# Binder variants against nucleoid-associated protein Ccon26_18480

The target is nucleoid-associated protein Ccon26_18480.

Target sequence: MFEGFDFSKMGQMLEDVQKQAKQMEEESKNKEFGAKSGGGLVSVRANGSGEILDISIDDSLLEDKESMQILLISAINDVLKSVEADKKNTASRMLGGLASMGIK

Starting minibinder sequence: SNNASSTEFVDDVVNALRDAIGKMKAGEPEDVIEAAFDRVLEAFERFGLLETALEFIEMLYRNSAPRHHALFRRVLRKLRRLIRRARRRANQ

In silico complex, binder last:
């Protein structure tokens, strides 16, 4: 027997989650993530939208193009992973909350 | 495109869910409804949230009319298979 689940109301809840996601995307620009490579010879910062905010390169790398490239790639990939993990975690909490509330 | 935003993921999942639930409410054929739920599973899989999908689909199953139980059992079977496959890749 169907126990009072209201599929008509599910559409409303889904719309509310979409509004929350839009608001969180606007706020993501205020989050900051960092990564380092080469023991700190290269440092990269990005915001929650994936925009690179700063790159710091130790002077010791200026004559070693190959090392600089390797360390830049490593730090950039690491910081982008952090941004993606945060986006996924945020979405998981929003959608998980929806599933929990739908049991009523 | 580089990285999907939280909004893009939520929109993809919510729009797929809205479509599948709407088809179910409208009395569409079960194969059409099942295909719509395949899109829901694909959206959750694309963003690595298959475990969250399991909780949600189980909730829908428990609250659905008996005429839809065979449909949801098929969807849950597909989802558990996807979860097992994803876990094997993560462990290798």
């Amino acid at each position: 027997m169907f126990e009072g689940f209201d599929f008509s109301k599910m559409g409303q809840m889904l719309e509310d989650v979409q509004k929350q996601a839009k608001q969180m995307e606007e706020e993501s620009k205020n989050k900051e993530f960092g990564a380092k490579s080469g023991g700190g010879l290269v440092s990269v910062r990005a915001n929650g939208s994936g925009e690179i905010l700063d790159i710091s390169i130790d002077d010791s790398l200026l004559e070693d193009k190959e090392s600089m490239q390797i360390l830049l790639i490593s730090a950039i990939n690491d910081v982008l992973k952090s941004v993606e993990a945060d986006k996924k975690n945020t979405a998981s909490r929003m959608l998980g909350g929806l599933a929990s509330m739908g049991i009523k | 495109s580089n990285n999907a935003s939280s909004t893009e993921f939520v929109d993809d999942v919510v729009n797929a869910l809205r479509d599948a639930i709407g088809k179910m409410k409208a009395g569409e054929p079960e194969d059409v409804i099942e295909a719509a739920f395949d899109r829901v599973l694909e959206a959750f899989e694309r963003f690595g949230l298959l475990e969250t999908a399991l909780e949600f689909i189980e909730m829908l199953y428990r609250n659905s009319a008996p005429r839809h139980h065979a449909l949801f059992r098929r969807v849950l079977r597909k989802l558990r298979r996807l979860i097992r496959r994803a876990r094997r890749r993560a462990n290798q």

All structures and binding effects described here are computational predictions, not experimental measurements.

## The interface margins and helix 3

Round 1 introduces N63W in binder helix 3, and predicted affinity is essentially unchanged. The asparagine rests against target Phe5, whereas the tryptophan makes a backbone-to-backbone hydrogen bond with Phe5 and lies against target Ile103. One set of loop contacts appears to replace another of similar value, and the starting design remains the incumbent.

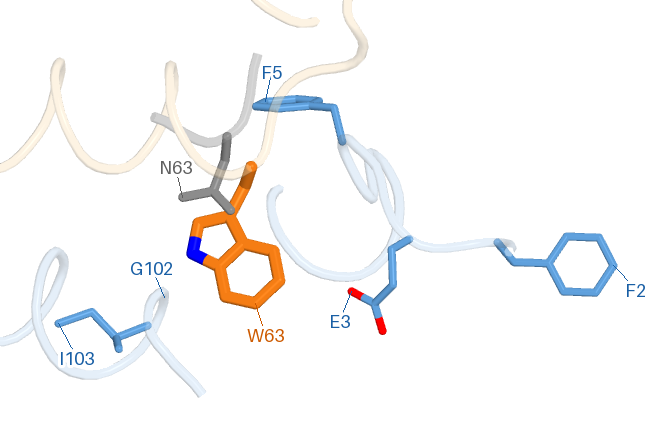
N63W is shown with the old side chain in gray, the new one in orange and target residues, including Phe5 and Ile103, in blue. Here and below, any dashes link polar atoms that lie close in one sampled model; the description keeps to bonds found in a majority of the models.

In round 2, A4E in the binder's N-terminal loop scores level with the incumbent. The backbone of Ala4 hydrogen-bonds to target Lys87. Glutamate loses that bond and only grazes the lysine, forming no salt bridge despite its complementary charge. Elsewhere, binder Arg18 gains contact with target Leu14. Alanine is retained.

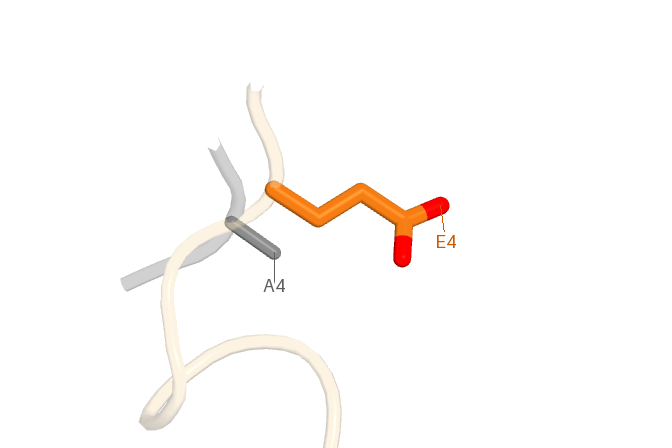
The A4E site is shown, with no target residue near enough to be drawn.

T52G, in helix 3, leaves predicted affinity about the same in round 3. The threonine's hydrogen bond to target Ser92 disappears, and glycine makes no lasting contact. Binder Asn15 also loses its bond to target Gln18, while binder Ser6 gains contact with target Ala91. Neither hydrogen bond seems essential in this background, and the incumbent stands.

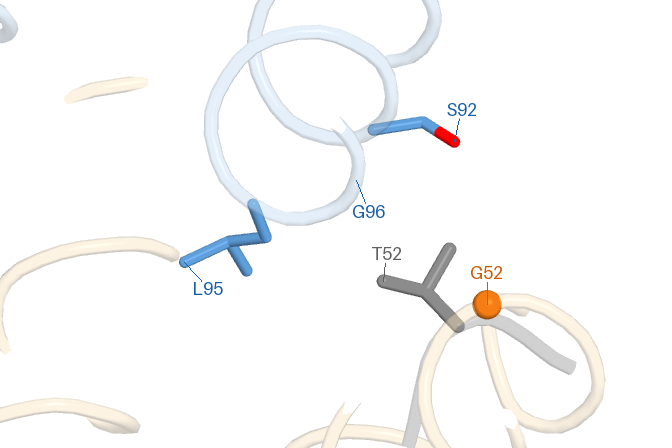
T52G is shown beside target Ser92, Leu95 and Gly96.

Round 4 tests K25G in helix 1, with no appreciable change in predicted affinity. Lys25 lies against target Phe7 and hydrogen-bonds to target Ser8, while glycine keeps only a marginal contact with Phe7. The lysine's interactions may be worth little because holding a long, flexible side chain in place has its own cost. The mutation is not kept.

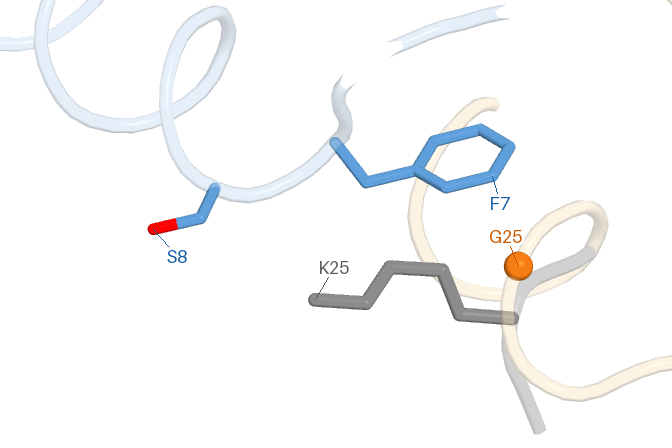
K25G is shown with target Phe7 and Ser8.

With F56V in helix 3, predicted affinity increases in round 5. Phe56 sits against target Met10, Leu98 and Ala99, whereas valine only brushes target Leu95 and Ala99. At the same time, binder Ile21 and Met59 both gain contact with Met10. A plausible reading is that the aromatic ring crowds this nonpolar patch, and that a smaller side chain lets its neighbours settle onto the target. The F56V variant becomes the incumbent.

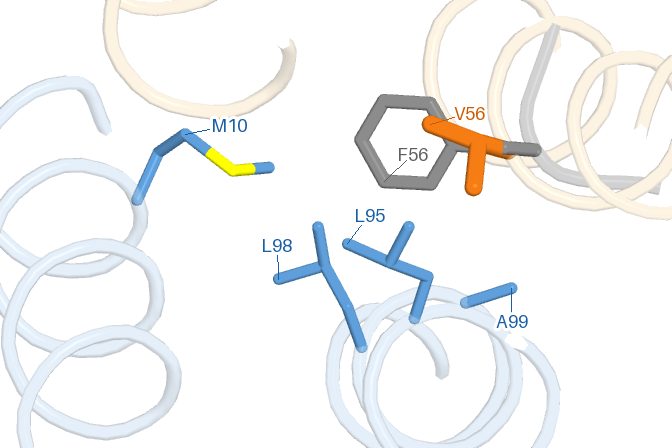
F56V is shown among target Met10, Leu95, Leu98 and Ala99.

## Helices 1 and 2

Round 6 places F9I in helix 1, and the variant scores above the incumbent. Phe9 contacts target Ala91 and Leu95, and isoleucine keeps only Ala91. Nearby, binder Ser6 now meets target Thr90 and binder Val10 meets target Met94. The smaller side chain, still hydrophobic, may allow this stretch of helix 1 to fit better along the target helix. F9I is carried forward with F56V.

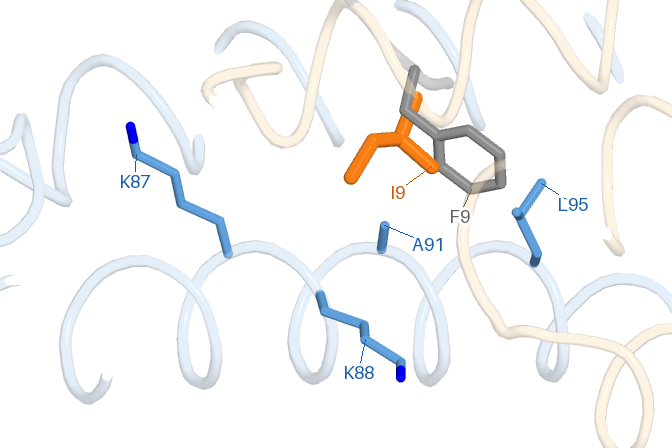
F9I is shown with target Lys87, Lys88, Ala91 and Leu95.

Predicted affinity holds steady under I21L, the helix 1 mutation of round 7. Both isomers lie against target Phe7 and Met10. This nonpolar patch seems indifferent to where the side chain branches, and Ile21 stays.

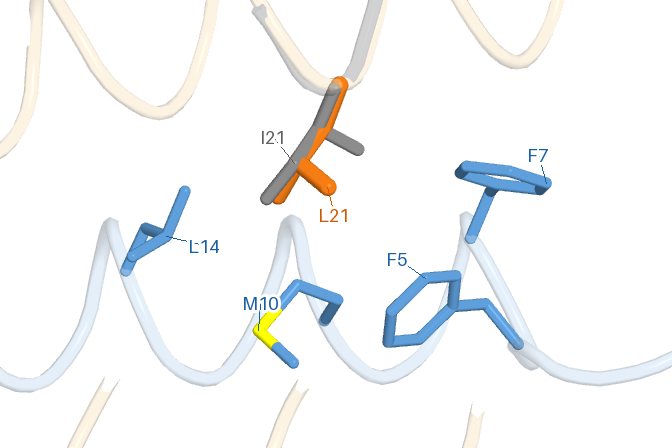
I21L is shown with target Phe5, Phe7, Met10 and Leu14.

In round 8, F47Y in helix 2 scores on a par with the incumbent. Either ring makes only glancing contact with target Lys88, and the added hydroxyl finds no hydrogen-bond partner on the target. Phenylalanine is retained.

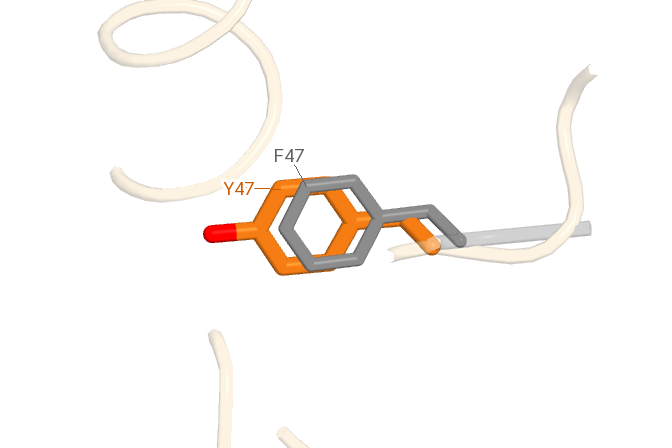
The F47Y site is shown, with no target residue within drawing distance.

Round 9 brings T7N to helix 1, and predicted affinity is comparable. Thr7 hydrogen-bonds to target Glu25 and to the backbone of target Ala21. Asparagine keeps a bond to Glu25, bonds to the backbone of target Lys22 instead, and rests against Ala21 and Glu25. The two polar side chains appear to do equivalent work, so Thr7 remains.

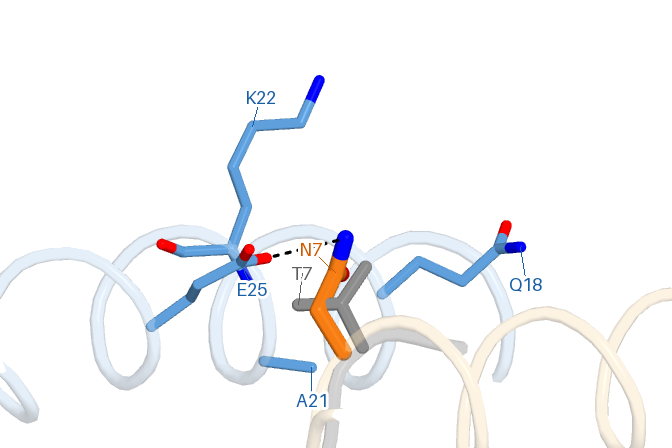
T7N is shown with target Gln18, Ala21, Lys22 and Glu25.

## The two ends of helix 3

Round 10 repeats N63W, now on the F9I+F56V background, and the variant scores level with the incumbent. Tryptophan preserves the asparagine's contact with target Phe5, and adds both packing against target Gly102 and a hydrogen bond to its backbone. Those target residues lie in loops, where mobility could limit the value of extra contacts. The mutation is set aside.

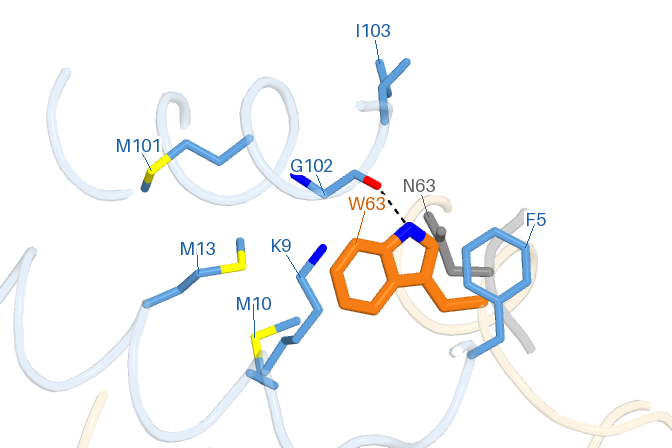
N63W is shown with nearby target residues, including Phe5, Met10, Gly102 and Ile103.

G48D, in the binder loop leading into helix 3, makes no clear difference to predicted affinity in round 11. Aspartate keeps the glycine's backbone hydrogen bond to target Lys88 and adds packing and a salt bridge with the same lysine. The cost of stripping water from both charges may cancel their attraction. Gly48 is retained.

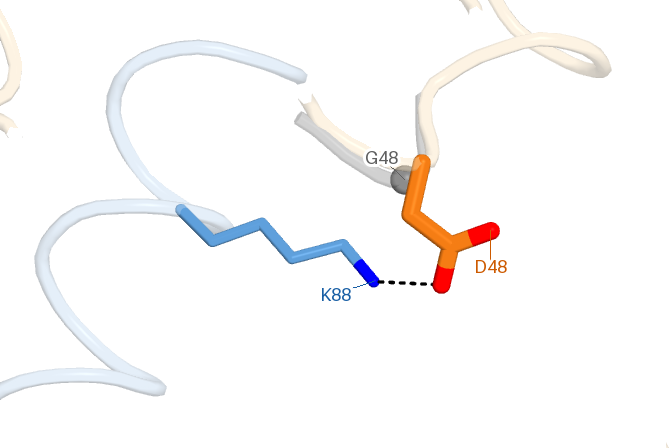
G48D is shown next to target Lys88.

## The contact face across helices 1 to 3

Round 12 introduces S6L near the start of helix 1, and predicted affinity is higher. Ser6 hydrogen-bonds to the backbone of target Lys87 and touches target Thr90. Leucine gives up that bond but reaches Ala21 and Met24 on one helical segment of the target, and Thr90, Ala91 and Met94 on another. Burying a hydrophobic side chain in this largely nonpolar site is the likely source of the gain.

The surrounding contacts also rearrange. The backbones of binder Ala4 and Thr7 gain hydrogen bonds to target Lys87 and Glu25, respectively, while Thr7 loses its bond to the Ala21 backbone. Binder Ile9 shifts from Ala91 to Lys87, and binder Val10 also leaves Ala91. S6L joins F9I and F56V in the incumbent.

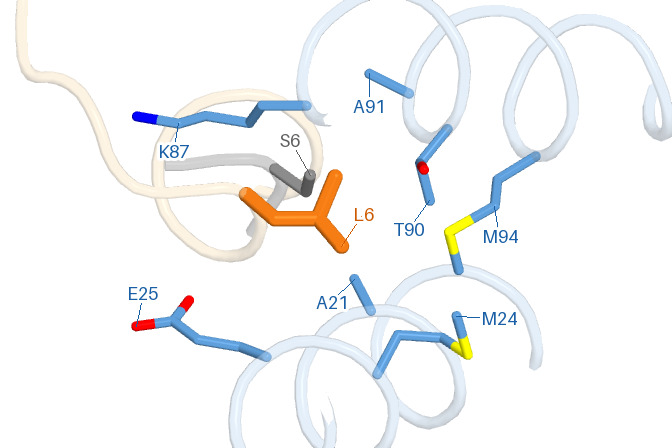
S6L is shown among target residues including Ala21, Met24, Thr90, Ala91 and Met94.

For M59H in helix 3, round 13 shows little change in predicted affinity. Met59 lies against target Met10 and Ala99. Histidine loses Met10 but stays against Ala99 and hydrogen-bonds to its backbone. The polar bond may offset the lost nonpolar contact, and methionine is kept.

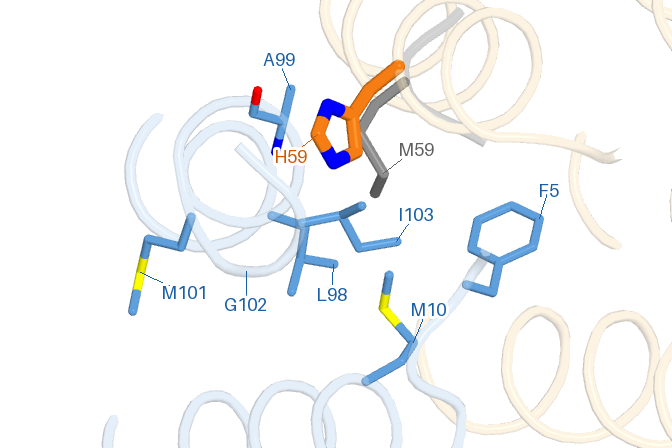
M59H is shown with target residues including Met10, Leu98 and Ala99.

In round 14, R62F in helix 3 scores about the same as the incumbent. Arg62 only skims target Ala99, and phenylalanine makes no persistent contact. An added hydrophobic ring presumably offers nothing where it does not engage the target. Arginine stays.

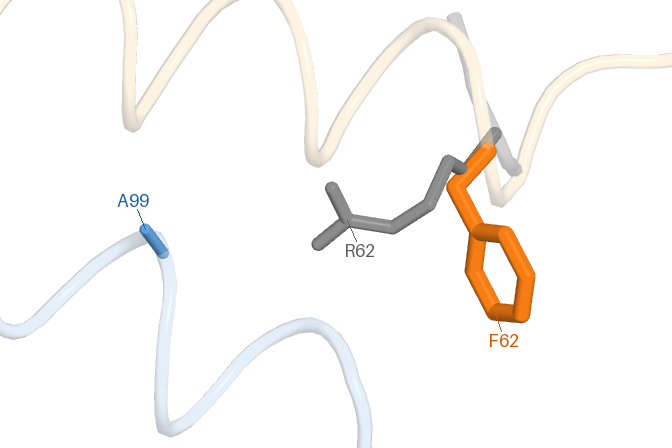
R62F is shown near target Ala99.

Round 15 tests K25A in helix 1, and predicted affinity stays where it was. In the incumbent, Lys25 rests against target Phe7, and alanine preserves that contact. Together with the glycine variant, this suggests that neither the length nor the charge of the lysine matters much. The mutation is not adopted.

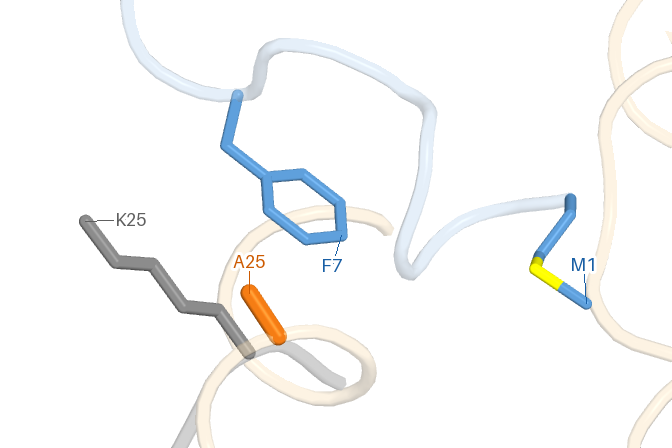
K25A is shown with target Met1 and Phe7.

F44W in helix 2 gives similar predicted affinity in round 16. Both rings contact target Leu95. With tryptophan, binder Arg18 gains contact with target Leu14, but binder Leu6, Leu49 and Met59 lose target Met94, Lys88 and Met10, respectively. The contacts do not explain why these losses carry no evident penalty. Phe44 is retained.

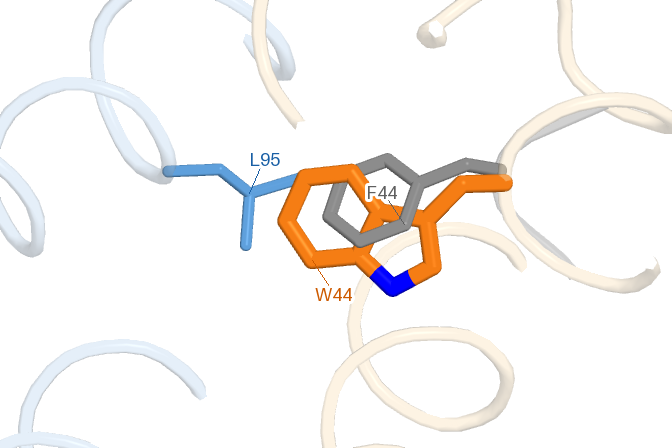
F44W is shown beside target Leu95.

Round 17 places T7S in helix 1, and the variant scores even with the incumbent. Serine keeps both the backbone and side-chain hydrogen bonds to target Glu25 and adds contact with target Lys22. Threonine, asparagine and serine all bond to Glu25, which may be why they are interchangeable. Thr7 stays.

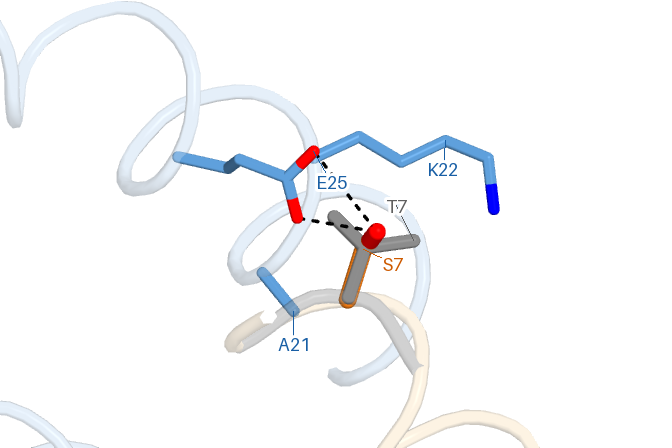
T7S is shown with target Ala21, Lys22 and Glu25.

## Helix 4 and the preceding loop

With H68L in helix 4, predicted affinity is effectively unaltered in round 18. His68 has only a faint contact with target Met1, and leucine has no stable partner on the target. The position appears peripheral to the interface, and histidine is kept.

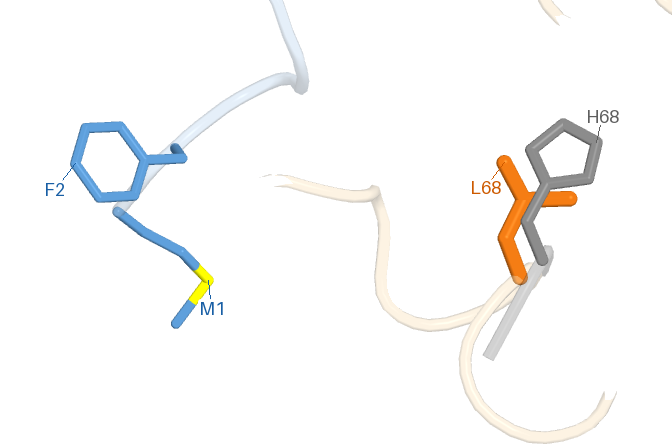
H68L is shown near target Met1 and Phe2.

Round 19 introduces A65N in the loop before helix 4, without a discernible shift in predicted affinity. Ala65 grazes target Phe2 and Glu3, and asparagine grazes only Phe2. The new amide forms no hydrogen bond with the target's N-terminal loop, and the incumbent stands.

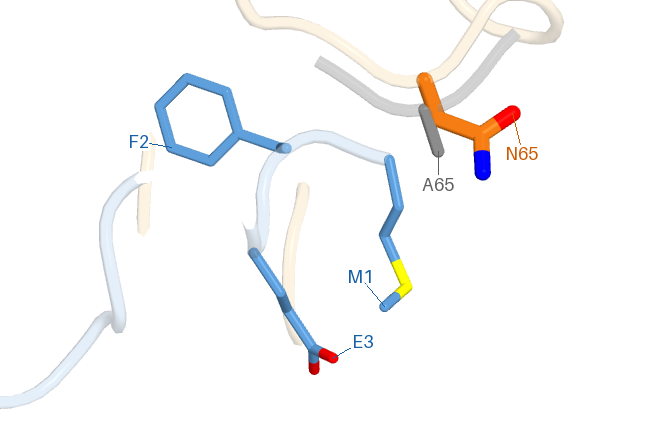
A65N is shown with target Met1, Phe2 and Glu3.

## The whole interface

The best design of the series is S6L+F9I+F56V, whose predicted affinity is far higher than that of the starting design. Its interface is modelled with confidence.

Final minibinder sequence: SNNASLTEIVDDVVNALRDAIGKMKAGEPEDVIEAAFDRVLEAFERFGLLETALEVIEMLYRNSAPRHHALFRRVLRKLRRLIRRARRRANQ

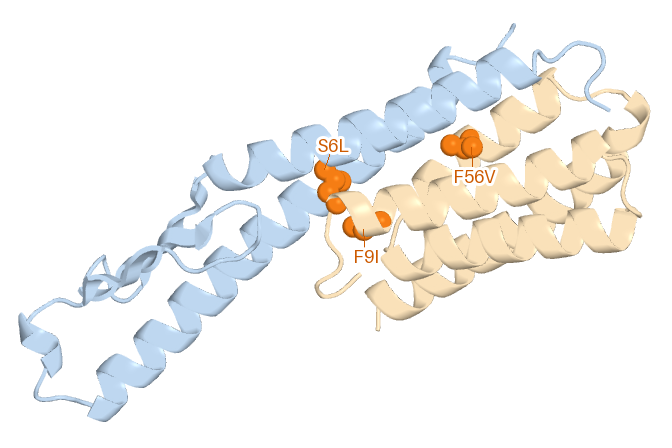
The final complex is shown with the target in pale blue, the binder in pale orange and the side chains changed by S6L+F9I+F56V as orange spheres.

The predictions favor a largely hydrophobic binding face with side chains sized to fit. At binder position 6 they prefer leucine to serine, spanning the target surface from Ala21 and Met24 to Thr90, Ala91 and Met94. At positions 9 and 56 they prefer isoleucine and valine, respectively, to phenylalanine. In both places the smaller residue touches less of the target while other binder residues gain contacts, so a side chain is best judged together with its surroundings.

The remaining nonpolar interface in the model rests on binder Val10, Val13, Phe44 and Thr52 around target Leu95, binder Val14 against target Leu14, and binder Ile21, Met59 and Leu60 across target Phe5, Phe7, Met10 and Ala99. Leucine serves equally at position 21, as do tryptophan at 44 and histidine at 59. Binder Ser5 and a small polar residue at position 7 hydrogen-bond to target Glu25, while binder Asp11, Asn15 and Arg18 bond to target Gln18. Many of these positions are never varied, so their importance is inferred from contacts alone.

The predictions give no reward for a salt bridge to target Lys88, for larger side chains facing the target's terminal loops, or for hydrophobic residues at binder positions 62 and 68. They favor keeping the polar partners of target Gln18 and Glu25, filling the nonpolar site at binder position 6, and avoiding the bulk of phenylalanine at positions 9 and 56.